Client: How does a binder cover a greasy patch whose rim is polar and positively charged? This site puts leucine, isoleucine and valine among arginines, a lysine and an asparagine.

The target is a hemerythrin HHE cation binding domain protein from Eggerthellaceae: MAVNLDEFENLPDTAGMDIIDAMLAEHDRILEEADDFERMCLALMTTDAFDLASYLRKVRFIRAYADASHHKKEEDVLYSYMVANLGRIAENLIQHGMLVEHDAGRMATSKIEQAAQDYAVDPTDEHKLELLSWSMEYVHLIRRHVQKENDVVYPFARRSLSAEVLADLSSQANAYDPQG

The starting minibinder has 75 residues: MEEEIERVRGMSPEELRRYAVEEFGLDMDPAPPEVAEELFSLLQDYIEARVQGDEELEEFFRVAILRVYRMYKAQ

Here is the predicted structure of the unmutated complex.
């Protein structure tokens, strides 16, 4: 399945960037989307404004950009190397922190999709609550996740990896094909 | 500091169990061996982070330890 990012605006141009700097720029864009998603949730809660296409567009952004482009590159290039080469601390950071949260994000995204479809067909208060609840669970999850990566995992990676290794990983990330 | 890190890395399962009980209040008896090994690995990282004064790593591993423990107890 091809990853298509054409419908999303203002994605950062990370060509030629260091892998961690690129990931940080991608985080800024993901957080921007989470802020917009929260505004959509607030509008639904306060004005009953609802548009299924807008919610499904958030689902596509999460799956195509946040997950297939960003998290998969992070997992396949950076985290894979860290687990193989940086010992117990790196293994525990990745296995017991970041990969668990990537999977939680994927599950929350599926729940958002289902809840949005359910609300579109049958706009009860219970379906509205489900949609708002799963949407805000994703928003909070991604904010906490990004904070841990920015403040703990990425600094650990920078001080643990040589400049030569970081350059190699950066080259791999720049050539990364999310299709596999 | 290197001497303290080597001591932490050399802690026995009994020492780690005692640490889990005394510092976290965890009920380790009778944790399955796989759960115990996972918790002990995280505990070593936690204690190493404390020795190094790395508060952000320390907090990261504290949360991870509690999450693994709660998942075991929910079974």
């Amino acid at each position: 399945m091809a990853v298509n990012l054409d419908e999303f605006e203002n994605l950062p141009d990370t060509a030629g960037m260091d892998i961690i700097d690129a990931m940080l720029a991608e985080h800024d864009r993901i957080l921007e989307e989470a802020d917009d998603f929260e505004r959509m949730c607030l509008a639904l809660m306060t004005t009953d404004a609802f548009d299924l296409a807008s919610y499904l567009r958030k689902v596509r952004f999460i799956r195509a950009y946040a997950d297939a482009s960003h998290h998969k590159k992070e997992e396949d290039v950076l985290y894979s190397y860290m687990v193989a080469n940086l010992g117990r601390i790196a293994e525990n950071l990745i296995q017991h922190g970041m990969l668990v949260e990537h999977d939680a994000g994927r599950m929350a995204t599926s729940k958002i999709e289902q809840a949005a479809q359910d609300y579109a067909v049958d706009p009860t208060d219970e379906h509205k609550l489900e949609l708002l609840s799963w949407s805000m669970e994703y928003v909070h999850l991604i904010r906490r996740h990004v904070q841990k990566e920015n403040d703990v995992v990425y600094p650990f990676a920078r001080r643990s990896l040589s400049a030569e290794v970081l350059a190699d990983l950066s080259s791999q990330a720049n050539a990364y094909d999310p299709q596999g | 500091m290197e001497e303290e890190i080597e001591r932490v890395r050399g802690m026995s399962p009994e020492e780690l169990r005692r640490y889990a009980v005394e510092e976290f209040g965890l009920d380790m008896d009778p944790a399955p061996p796989e759960v115990a090994e996972e918790l002990f690995s995280l505990l070593q990282d936690y204690i190493e982070a404390r020795v190094q004064g790395d508060e952000e790593l320390e907090e990261f591993f504290r949360v991870a330890i509690l999450r693994v423990y709660r998942m075991y107890k929910a079974q």

Consultant: It has to bury nonpolar surface without leaving polar groups stranded. All structures and binding effects here come from computation, not measurement.

Client: With E56S, would you call the binder stronger or weaker?

Consultant: Neither; it is predicted to be comparable. Either side chain, on binder helix 4, only grazes target D151 and V152. The starting design stays.

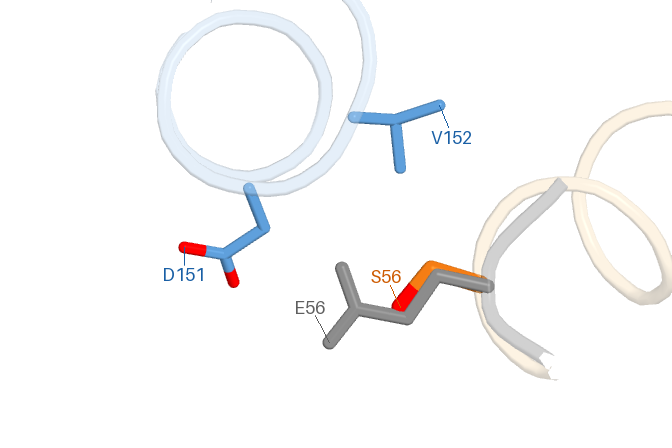
E56S near target D151 and V152, with the old side chain gray, the new one orange and target residues blue. These views use one predicted model apiece and draw its polar contacts as dashes; only those that persist from model to model count as bonds in the text.

Client: Does E38M+S41F+R67E improve or worsen binding?

Consultant: Worsens it, by prediction. Beforehand, binder E38 and R67 hydrogen-bond to target H96, and binder S41 to target N92. The variant has no reliable pose. Losing those bonds may matter, but no single swap can be blamed.

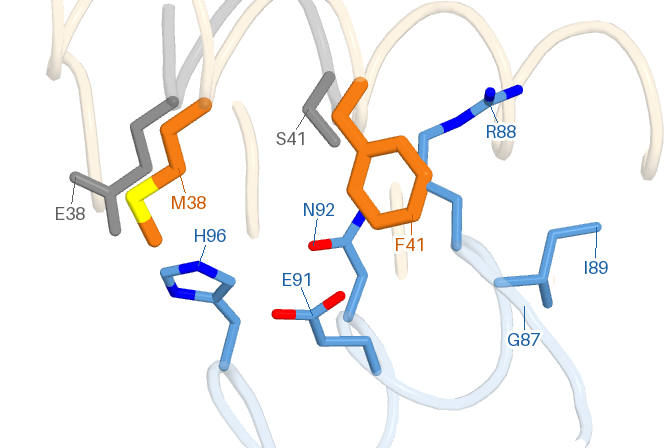
E38M and S41F laid onto the earlier pose, near target R88, N92 and H96.

Client: Claim: F60H makes a better binder. Agree or disagree?

Consultant: Disagree; it is expected to bind worse. Binder F60, on helix 4, rests against target L93, G97, M98 and V152. Histidine is probably too polar for that patch, and the binder can no longer be placed with confidence.

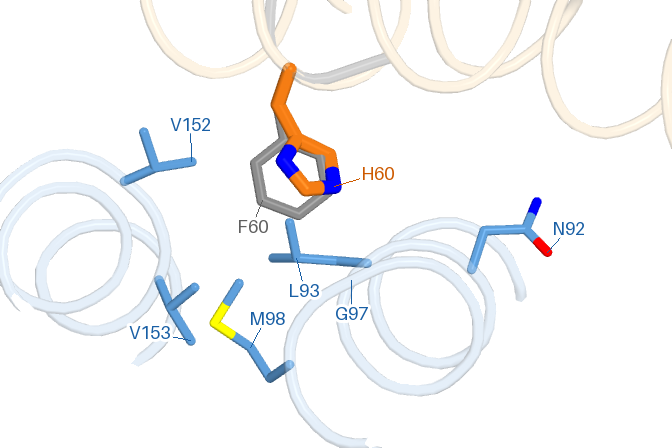
F60H with target L93, G97, M98 and V152.

Client: Would L42Y hurt how this binder sticks?

Consultant: No, it is predicted to help, and this becomes the best design so far. On binder helix 3, leucine touches target N92 and H96, while tyrosine keeps only N92. Binder E38 also lets go of H96, but binder L57 gains target I89, and binder R9 escapes the like charge of target R88. The gain may come from that reseating.

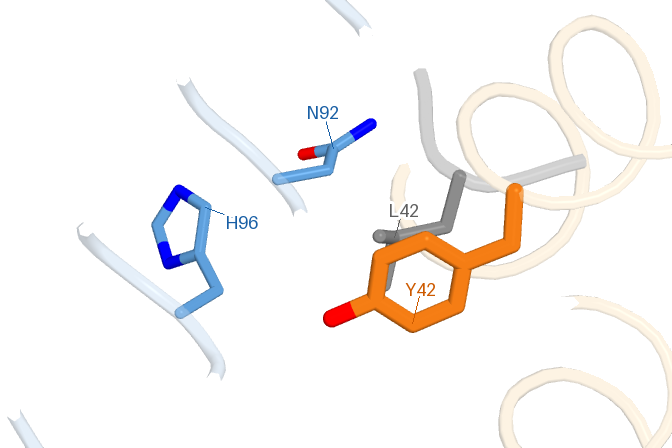
L42Y with target N92 and H96.

Client: Does Y42S favour binding or disfavour it?

Consultant: Disfavours it heavily in the model, so tyrosine stays. Its ring lies against target N92, and with serine no dependable pose emerges. The position seems to need more bulk.

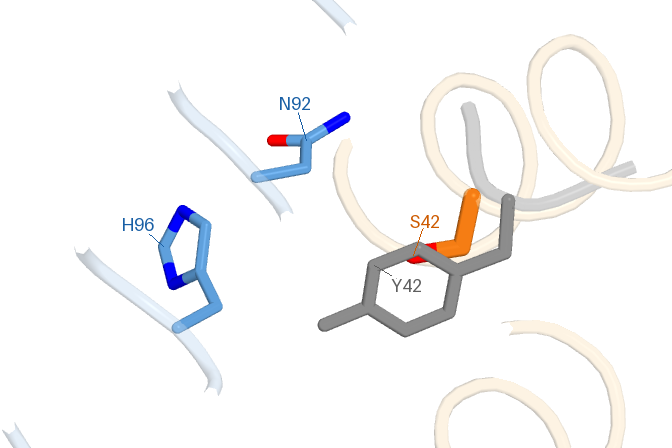
Y42S with target N92 and H96.

Client: Would D45S give a stronger or weaker binder?

Consultant: Stronger, as modelled, and it is kept. Serine on helix 3 gives up aspartate's salt bridge to target R88, yet still touches I89 and hydrogen-bonds to N92. Binder S41 adds a backbone hydrogen bond to N92, while binder Q52 and D54 gain contacts with target R159. Perhaps the smaller residue lets the helix settle closer.

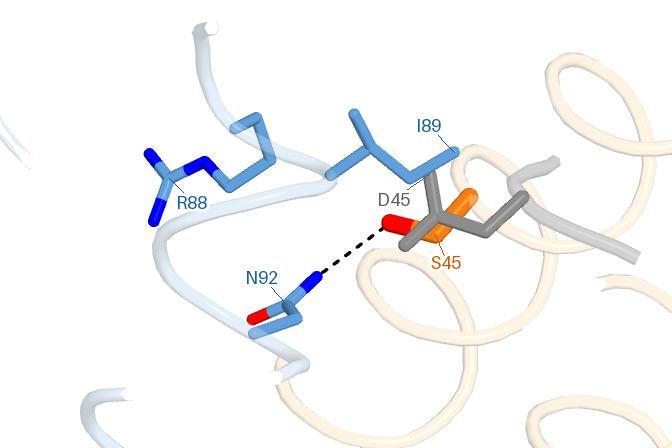
D45S with target R88, I89 and N92.

Client: Can you tell me whether F61V improves or worsens binding?

Consultant: It worsens predicted binding greatly. Binder F61, on helix 4, covers target I89, N92 and L93. Valine probably cannot span them, and the binder's placement becomes uncertain.

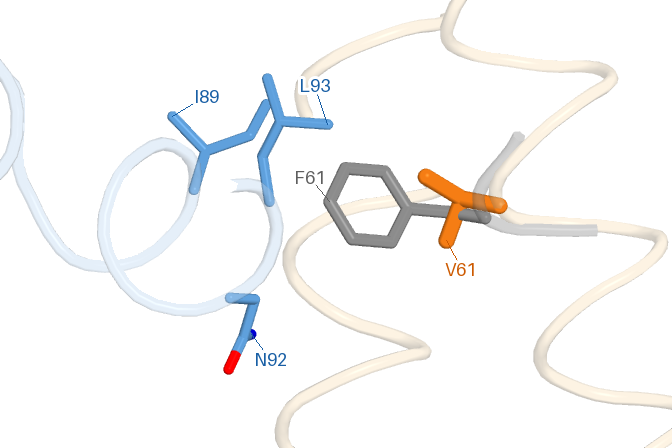
F61V laid onto the earlier pose, with target I89, N92 and L93.

Client: Claim: Q52R+E56G beats the best design so far. Agree?

Consultant: Agree, it is computed to bind better, and both swaps carry forward. Binder Q52, on helix 3, hydrogen-bonds to target R159; arginine instead lies against target F156, and binder D54 loses its packing against R159. Binder G56 merely brushes target V152. Arginine often suits aromatic rings, but neither swap is isolated here.

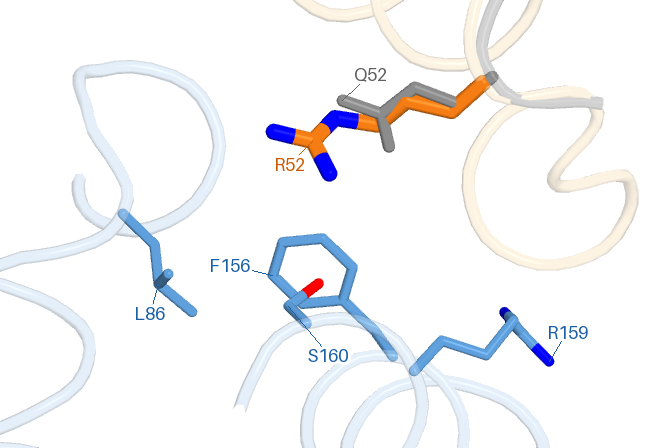
Q52R with target L86, F156, R159 and S160.

Client: Would Y42K+E48D+A49S hurt binding?

Consultant: Yes, it's predicted to hurt badly. Beforehand, binder Y42 meets target N92, binder E48 leans on target I89, and binder A49 skims it. No trustworthy pose remains. Disturbed packing along helix 3 is plausible, though each swap's share is unknown.

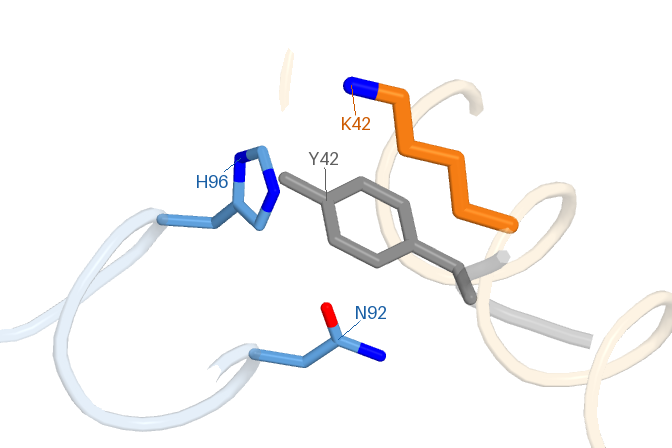
Y42K with target N92 and H96.

Client: Does E48Y+F61L favour or disfavour binding?

Consultant: Strongly disfavours it, by prediction. Both original residues touch target I89, with binder F61 also covering N92 and L93, and the variant finds no clear seat. That fits a need for the ring at 61, but the tyrosine could also be responsible.

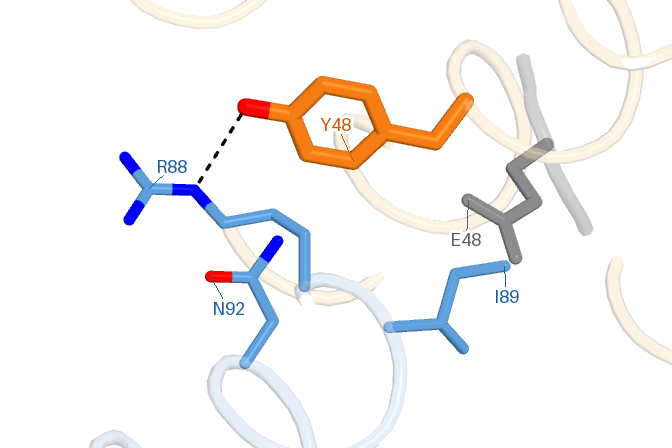
E48Y with target R88, I89 and N92.

Client: With M1L+P30E+F40E, is the binder stronger or weaker?

Consultant: Stronger in the prediction, so all three stay. Binder loop positions 1 and 30 and helix 3 position 40 have no lasting contact with the target, before or after. The contacts don't explain this gain.

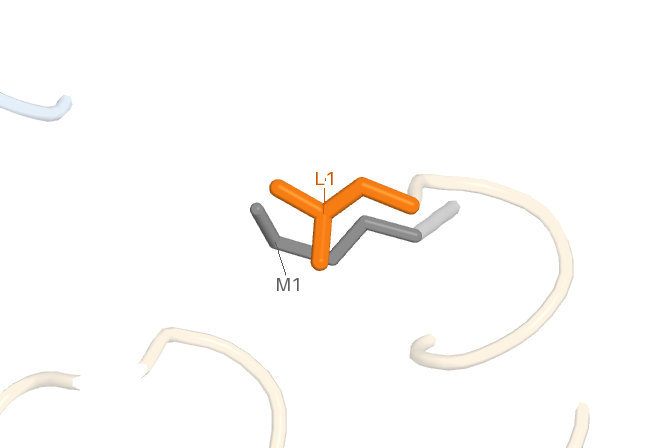
M1L, with no target residue close enough to draw.

Client: Does V21L+D29S+Y72W improve or worsen binding?

Consultant: Neither; it looks neutral in the model and is not kept. These positions, in binder helix 2, a loop and helix 4, never steadily engage the target in either design.

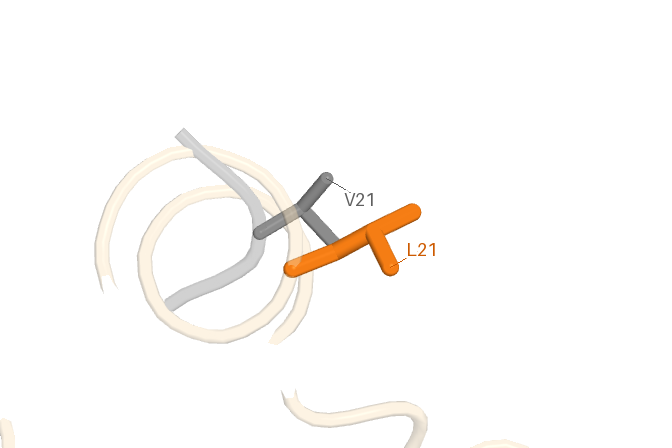
V21L, with no target residue within drawing range.

Client: Claim: V21L+M28I binds better than the best design so far. Agree?

Consultant: Disagree; predicted binding is about equal, so neither swap is adopted. Old and new residues alike, in helix 2 and a loop, lack any persistent target contact.

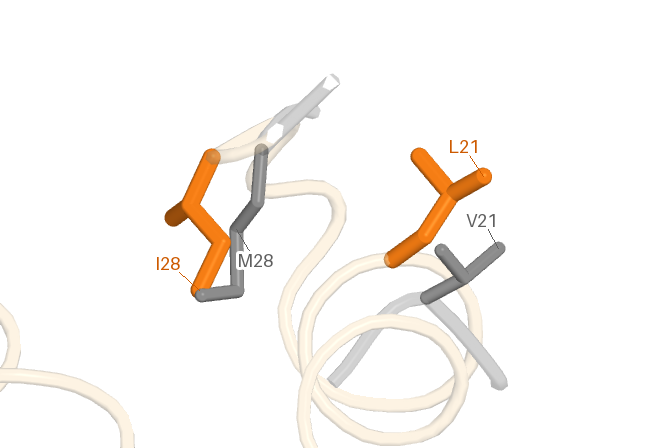
V21L and M28I, with no target residue near enough to show.

Client: Would S41K+F60V hurt how it sticks?

Consultant: Yes, it's predicted to hurt a great deal. Binder K41 keeps the backbone hydrogen bond to target N92 but loses serine's side-chain bond. Binder V60 touches target K148 and V152, whereas phenylalanine covers L93 and M98. Binder R9 also loses its hydrogen bond to the backbone of target L86. Either swap, or both, could be responsible.

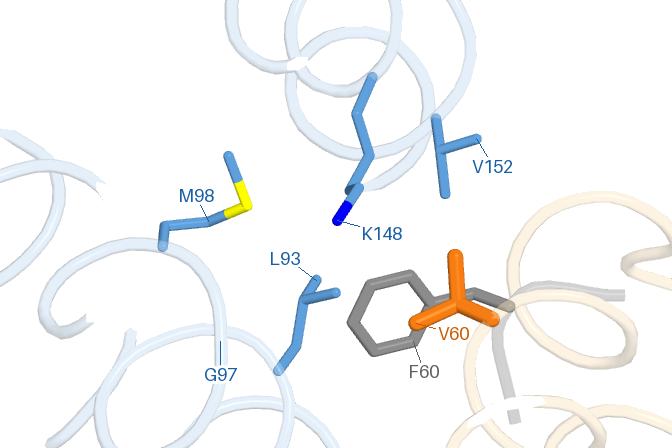
F60V with target L93, M98, K148 and V152.

Client: Does E59D favour binding or disfavour it?

Consultant: Neither, the model suggests, so E59 stays. Neither acid at this helix 4 position holds a contact with the target.

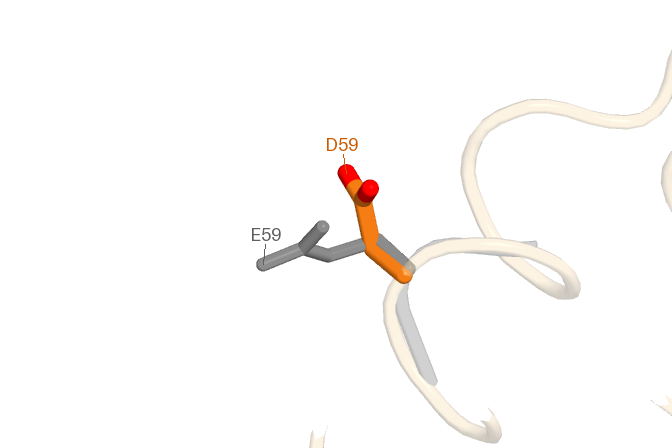
E59D, with no target residue close enough to draw.

Client: Which design comes out best overall?

Consultant: The one carrying M1L+P30E+F40E+L42Y+D45S+Q52R+E56G. It is predicted to bind far better than the start, with a confidently modelled interface.

Its sequence is: LEEEIERVRGMSPEELRRYAVEEFGLDMDEAPPEVAEELESYLQSYIEARVRGDEGLEEFFRVAILRVYRMYKAQ

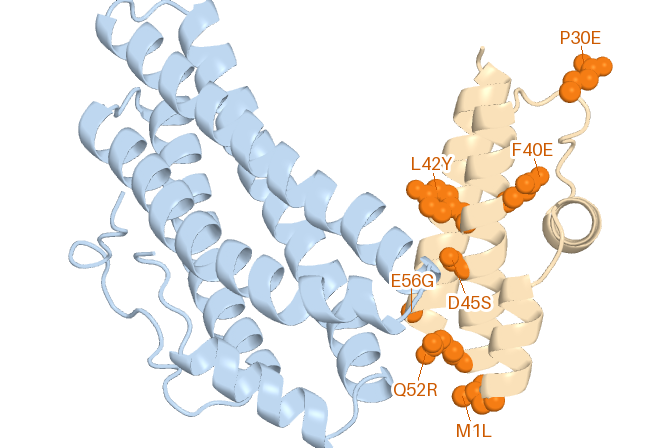
The whole final complex, with the target pale blue, the binder pale orange and side chains that differ from the start as orange spheres.

Client: So what does this target want from a binder?

Consultant: The predictions favour a nonpolar centre on helix 4, where binder L57, F60 and F61 cover target I89, L93, M98, V152 and F156. Phenylalanine fares best of the residues tried at 60 and 61.

On helix 3, they favour a bulky tyrosine at 42 and small hydrogen-bonding serines at 41 and 45, all meeting target N92, with binder E48 against target I89. At the rim, binder R52 lies on target F156, binder D54 forms a salt bridge with target R159, and binder R9 bonds to the backbone of target L86. Not every rim charge needs a partner, since the salt bridges to target R88 appear dispensable.

They argue against histidine at binder position 60, valine at 61 and serine at 42. Large residues at 41 are also suspect, though they appear only alongside other swaps.